A binder for this site on a virulence factor domain-containing protein from Pseudomonadota faces a problem of mixed chemistry. Acidic and basic side chains lie close together along a helix, next to methionines and aromatic rings, so covering the greasy groups means also accommodating the charges around them. Every structure and outcome here comes from computational prediction, with nothing measured in an assay.

The target sequence is: MEKVIVCWRDVPAQVIIKHRRKRATVELSERFQKAIDKAAMRAGKADSDAYMEDWCRRSSPHAGVGSLEDIAKNVADSIESDYSDDVLSKMVADVGYRVR

The starting binder, a nanobody, is: QVQLVESGGGLVQAGDSLRLSCAASGRTSSVYYMAWFRQAPGKEREFVAAISLSLGSPYYADSVRGRFTISKDNAKNTVNLRMNSLKSEDTAIYYCAAGSSLYTLLLQPNSGDNYWGQGTQVTVSS

In silico complex, binder last:
Amino acid sequence: MEKVIVCWRDVPAQVIIKHRRKRATVELSERFQKAIDKAAMRAGKADSDAYMEDWCRRSSPHAGVGSLEDIAKNVADSIESDYSDDVLSKMVADVGYRVR
Amino acid sequence: QVQLVESGGGLVQAGDSLRLSCAASGRTSSVYYMAWFRQAPGKEREFVAAISLSLGSPYYADSVRGRFTISKDNAKNTVNLRMNSLKSEDTAIYYCAAGSSLYTLLLQPNSGDNYWGQGTQVTVSS
Repeated sequence: MEKVIVCWRDVPAQVIIKHRRKRATVELSERFQKAIDKAAMRAGKADSDAYMEDWCRRSSPHAGVGSLEDIAKNVADSIESDYSDDVLSKMVADVGYRVR
Repeated sequence: QVQLVESGGGLVQAGDSLRLSCAASGRTSSVYYMAWFRQAPGKEREFVAAISLSLGSPYYADSVRGRFTISKDNAKNTVNLRMNSLKSEDTAIYYCAAGSSLYTLLLQPNSGDNYWGQGTQVTVSS
């Protein structure tokens, strides 16, 4: 099966789990969308065309057990844990990029 | 279920201004963005403007940038579109849309996760 993370620059927004002809989608919590909005404003990307250019999909093979919905939720929960409010604030300051 | 009610459409002359309003009601706790789309006869529905309800961050299509202004009122879940310098090519049915994800609203408008109003007609005569 395939895991797809929809991101604006480095900030994740959605988890999609695809298997055969089925998929499950989970939206990340509101704080991710707020971080994207803040980063886009800092980057001067209030134009919808410029804003759209920085969306990307990051695909990888994925192994999981259970329904696609459960797998998608488990991936989303892991992302929620990896991206604290402090991490997101730092990414906003770096205009949507995660600096290591 | 979220209900969206547009108002303010009408017949105006080229160069005029018009103000559209959209009010969201129902289960609005997950409505984080509101947007305007429009559809002219024989054309595909196109994005016009969107706004973050929490931050007030506006987004515009290039065709309306500088002429249209999207804003939210102090009342929660209500947005306005002030349309200045109207042209005949602005003639369309204007639809209010709402959702939890700006990506889904803008890049996946046909998603079942988006809510749509019934539309209000704007007609610009020369």

Numbering runs sequentially along each chain rather than following an antibody scheme. At the start, the binder's CDR1 and CDR2 loops lie along the target helix bearing Glu30, Lys34, Asp37 and Met41. Its framework meets the target around Ala46 to Ser48, and CDR3 reaches the target's Tyr51, Met52, Trp55 and Arg57. Each design mutates the best binder so far, called the incumbent, and is compared with it.

The first design combines S54H in CDR2 with Y103I in CDR3 and ranks far worse. The binder's Ser54 only grazes the target's Glu30 and Lys34, whereas Tyr103 rests against the target's Val6, Gln14 and Trp55 and hydrogen-bonds to Arg57. Isoleucine has neither ring nor hydroxyl, a plausible cost, but no reliable pose emerges and the two mutations cannot be separated.

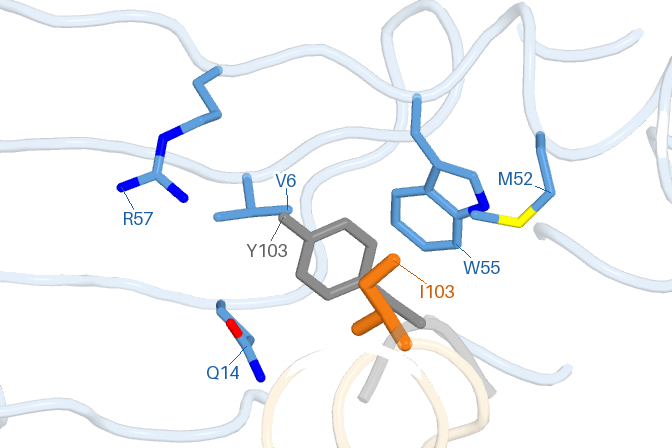
Y103I beside the target's Val6, Gln14, Met52, Trp55 and Arg57, with the old side chain gray, the new one orange and target residues blue. In every panel, a dashed line is a polar contact in that particular model; some don't hold up in repeat predictions, and the text doesn't count them.

P58T, in CDR2, also ranks far worse. The proline hardly reaches the target's Ala46, yet with threonine the complex cannot be placed with confidence. So faint a contact does not explain the result.

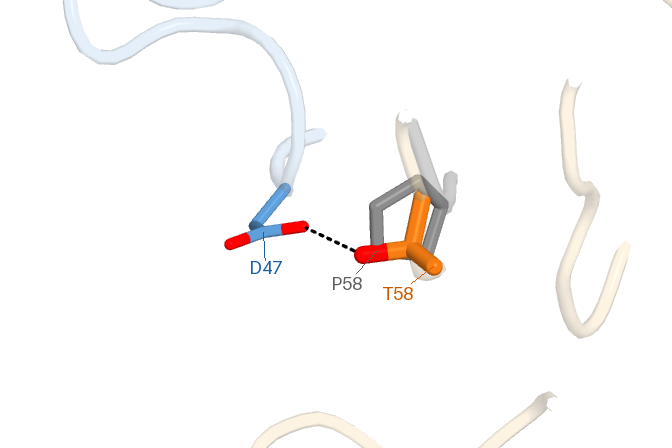
P58T near the target's Asp47.

Pairing S57T in CDR2 with P109E in CDR3 gives a design that ranks better. Thr57 lies against the target's Met41, as serine does. Glu109 forms a salt bridge with the target's Arg57, where proline has no lasting contact. The binder's Tyr60 also gains a backbone hydrogen bond with the target's Ala46, and its Asp62 escapes the like charge of Asp49, although its Thr104 loses a hydrogen bond to Gln14. The salt bridge is an appealing explanation, but neither mutation is isolated here. Both enter the incumbent.

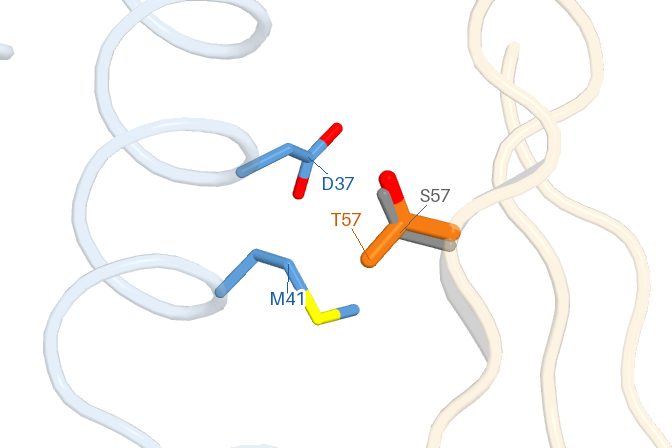
S57T with the target's Asp37 and Met41.

With N110P in CDR3, the ranking is essentially unchanged. Neither asparagine nor proline holds a contact with the target, and the incumbent keeps Asn110.

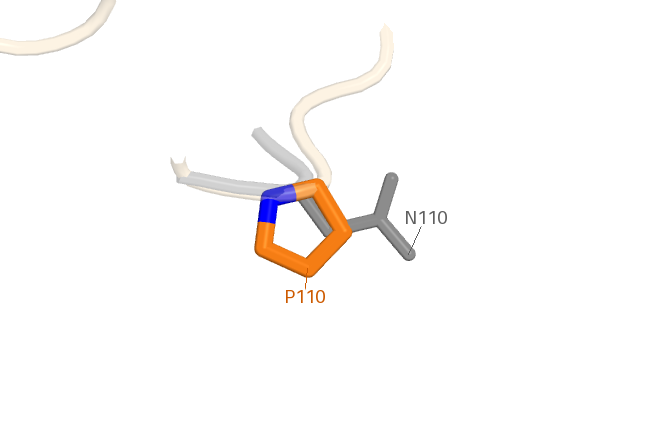
N110P, with no target residue near enough to draw.

L106M, also in CDR3, ranks better and is carried forward. Leucine sits against the target's Tyr51 and Met52; methionine keeps that packing and reaches Ser48 too. Its longer, unbranched chain probably follows this surface more closely while remaining nonpolar.

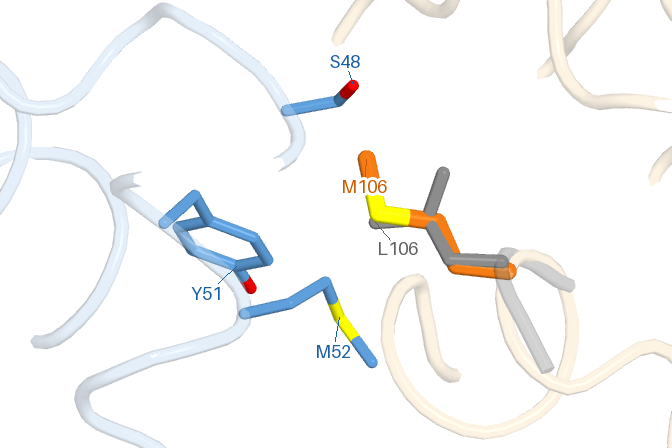
L106M with the target's Ser48, Tyr51 and Met52.

P58T, tried again on the current incumbent, ranks better and is kept. Proline and threonine alike just brush the target's Met41 and Ala46, so the differences lie nearby. The binder's Ser54 gains a hydrogen bond to the target's Glu30 and its Tyr59 settles against Met41, while its Ser52 loses a hydrogen bond to Asp37. Removing proline may let CDR2 readjust, but the earlier result shows that any benefit depends on the rest of the sequence.

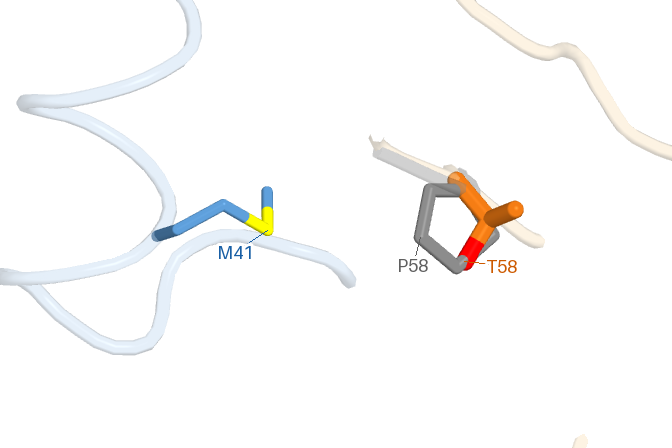
P58T near the target's Met41.

Y32K in CDR1 together with S54E ranks far worse. Lys32 keeps the tyrosine's packing on the target's Glu30 and adds a salt bridge to it, and Glu54 pairs with the target's Lys34. However, Glu54 also replaces serine's hydrogen bond to Glu30 with a close approach of like charges. That repulsion may outweigh the new bridges, though losing the ring at position 32 could matter too.

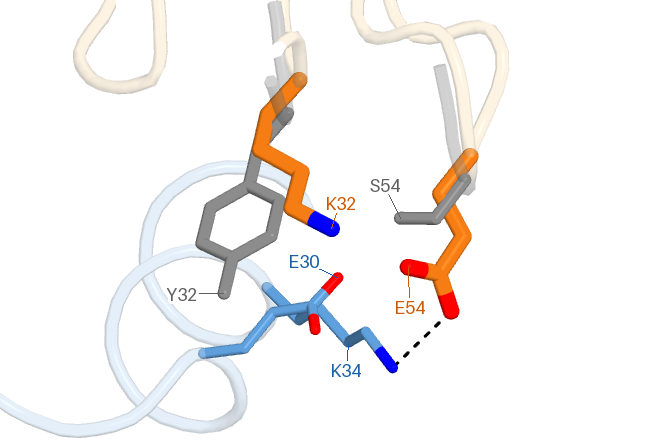
Y32K and S54E with the target's Glu30 and Lys34.

Y103D ranks far worse and yields no dependable pose. The incumbent's tyrosine spans the target's Val6, Met52 and Trp55 while hydrogen-bonding to Arg57. Aspartate might seem a natural partner for arginine, but it is probably too short and too polar to cover that nonpolar surface.

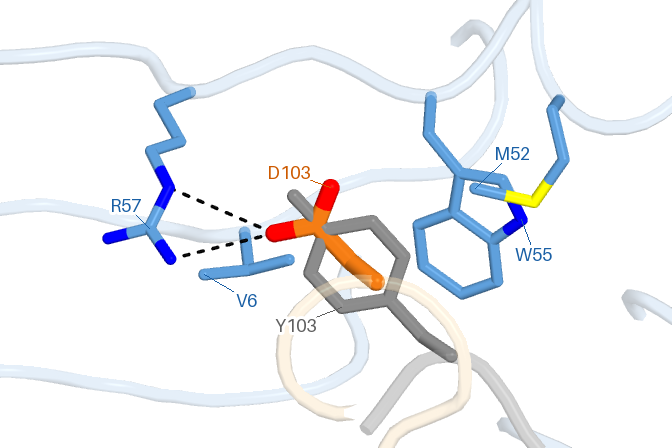
Y103D with the target's Val6, Met52, Trp55 and Arg57.

The CDR2 pair S54D and T57R likewise ranks far worse. Asp54 bridges to the target's Lys34 but, like glutamate, gives up the hydrogen bond to Glu30 and sits near its negative charge. Arg57 on the binder packs against the target's Asp37 and Met41, as threonine does, without forming a salt bridge. The recurring repulsion casts suspicion on acids at position 54, although neither is tested alone.

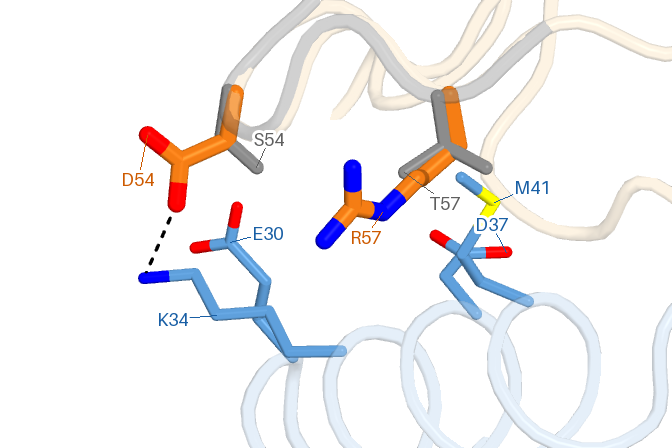
S54D and T57R with the target's Glu30, Lys34, Asp37 and Met41.

Y103N produces a design that ranks far worse. Asparagine still touches the target's Trp55 but loses Val6, Met52 and the hydrogen bond to Arg57. Because it is neutral, charge alone is unlikely to explain the aspartate result; the position appears to need tyrosine's reach and broad ring.

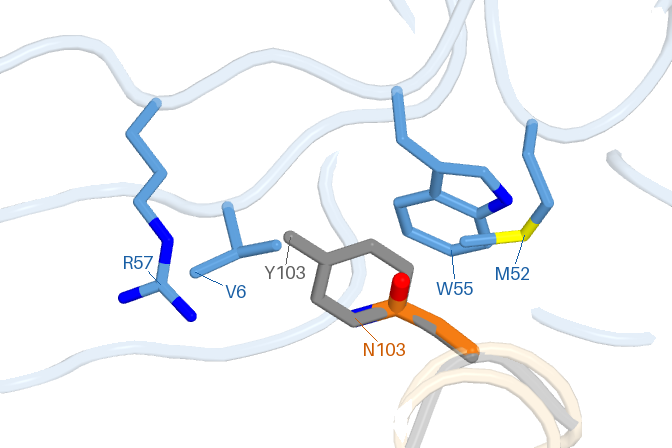
Y103N with the target's Val6, Met52, Trp55 and Arg57.

L102W, in CDR3, ranks far worse. Leucine rests on the target's Tyr51, and with tryptophan no trustworthy pose is found. The large indole may simply not fit.

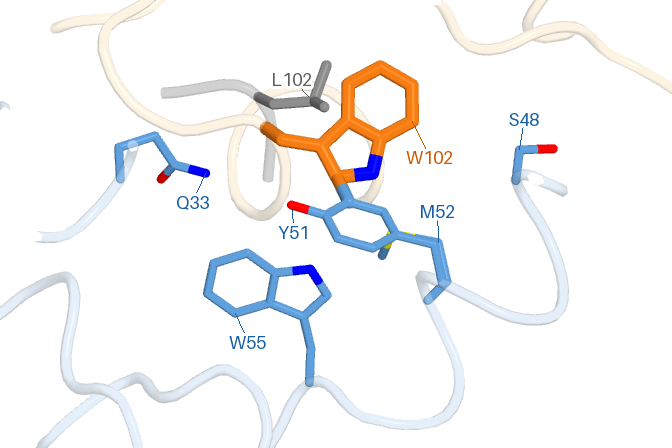
L102W with the target's Gln33, Ser48, Tyr51, Met52 and Trp55.

L102I changes only the side chain's branching, yet it too ranks far worse. Isoleucine keeps the target's Tyr51 and adds Gln33 and Trp55. Meanwhile the binder's Ser54 loses its hydrogen bond to Glu30, its Tyr59 leaves Met41, and its Asp62 nears the target's negative Asp49 again. Branching next to the backbone may shift how the whole binder sits, so extra local contact need not help.

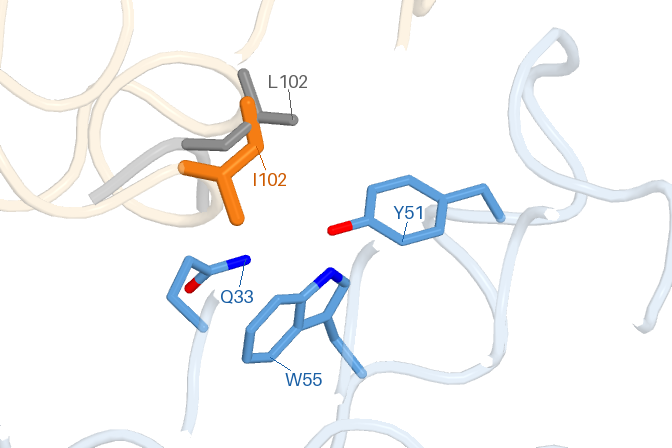
L102I with the target's Gln33, Tyr51 and Trp55.

Arginine at the same position, L102R, ranks far worse as well. It retains the packing on the target's Tyr51, forms a salt bridge with Asp37 and hydrogen-bonds to the backbone of Ala46. But the binder's Tyr59 comes off the target's Met41 and Tyr51, and its Phe47 comes off Ser48. Taken together, the substitutions suggest that leucine's shape fills this space without disturbing neighboring contacts.

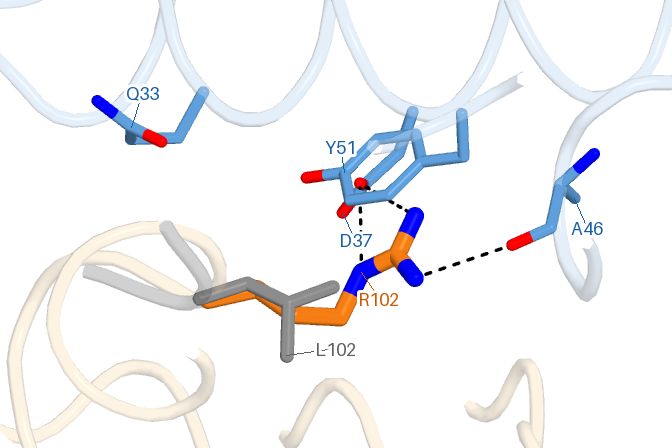
L102R with the target's Gln33, Asp37, Ala46 and Tyr51.

For S52D in CDR2, the ranking is far worse. Serine lies at the fringe of the target's Asp37, while aspartate makes no stable contact and the binder adopts a different pose. Repulsion between the acids plausibly disfavors the original arrangement.

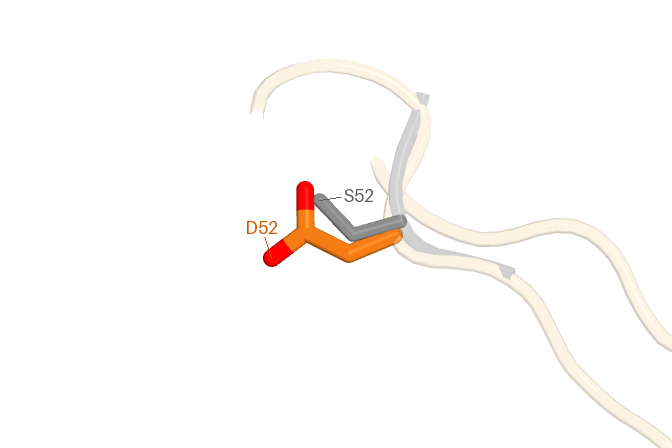
S52D, with the old binder laid onto the new pose and no target residue near enough to draw.

E109L ranks worse. The salt bridge to the target's Arg57 disappears, and leucine finds no lasting contact in its place. CDR2 also loses its hydrogen bond to the target's Glu30 and its packing on Met41. This single mutation supports the idea that Glu109 contributes in its own right.

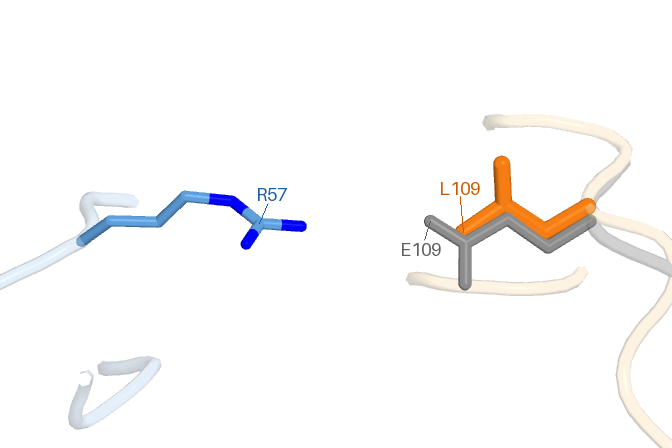
E109L with the target's Arg57.

Y33H in CDR1 with S111D in CDR3 ranks about level with the incumbent, and neither is kept. Histidine preserves tyrosine's hydrogen bond and packing with the target's Asp37 but leaves Gln33, which the binder's Tyr32 now touches. Position 111 has no persistent contact either way. The binder's Ser52 regains its hydrogen bond to Asp37 while CDR2 loses contacts with the target's Glu30 and Met41, so gains and losses may cancel.

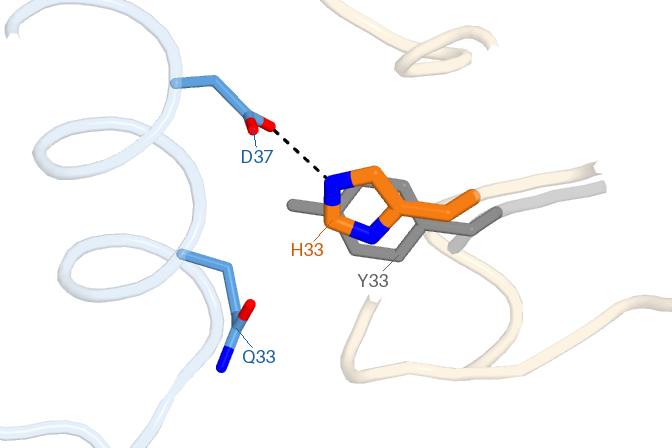
Y33H with the target's Gln33 and Asp37.

The best design overall carries S57T, P58T, L106M and P109E. It ranks far better than the start, and its interface is predicted with confidence.

Its sequence is: QVQLVESGGGLVQAGDSLRLSCAASGRTSSVYYMAWFRQAPGKEREFVAAISLSLGTTYYADSVRGRFTISKDNAKNTVNLRMNSLKSEDTAIYYCAAGSSLYTLMLQENSGDNYWGQGTQVTVSS

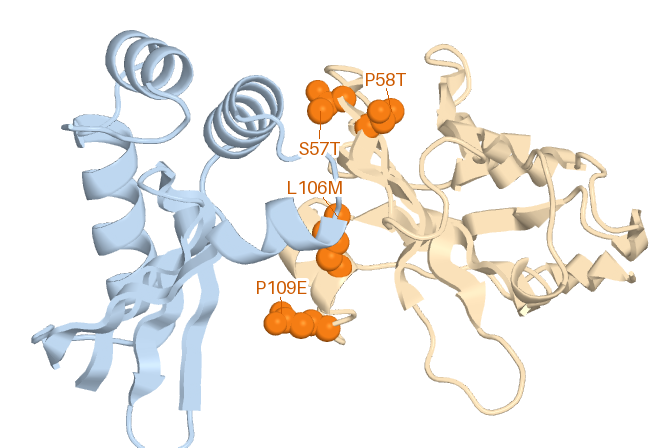
The final complex, with the target pale blue, the binder pale orange and side chains that differ from the start as orange spheres.

For this target, the predictions favor a closely fitted nonpolar CDR3 with a well-placed charge at its edge. The binder's Leu102, Met106 and Leu107 cover the surface around the target's Tyr51 and Met52. Position 103 favors tyrosine, whose ring lies on the target's Val6, Met52 and Trp55 while it hydrogen-bonds to Arg57, and position 109 favors a glutamate paired with that arginine.

Along the charged helix, the predictions favor neutral hydrogen-bonding groups: the binder's Ser54 for the target's Glu30, and Tyr59 and Tyr33, or perhaps His33, for Asp37. The binder's Thr57 and Tyr59 cover Met41, and its Tyr60 pairs backbone to backbone with the target's Ala46 and Ser48. Threonine at binder position 58 helps only in the later sequence background.

The predictions argue against small polar residues at binder position 103, changes to leucine's shape at 102, and an acid at 52 or probably 54. A new salt bridge appears to pay only when it avoids nearby like charges and leaves the surrounding packing largely intact.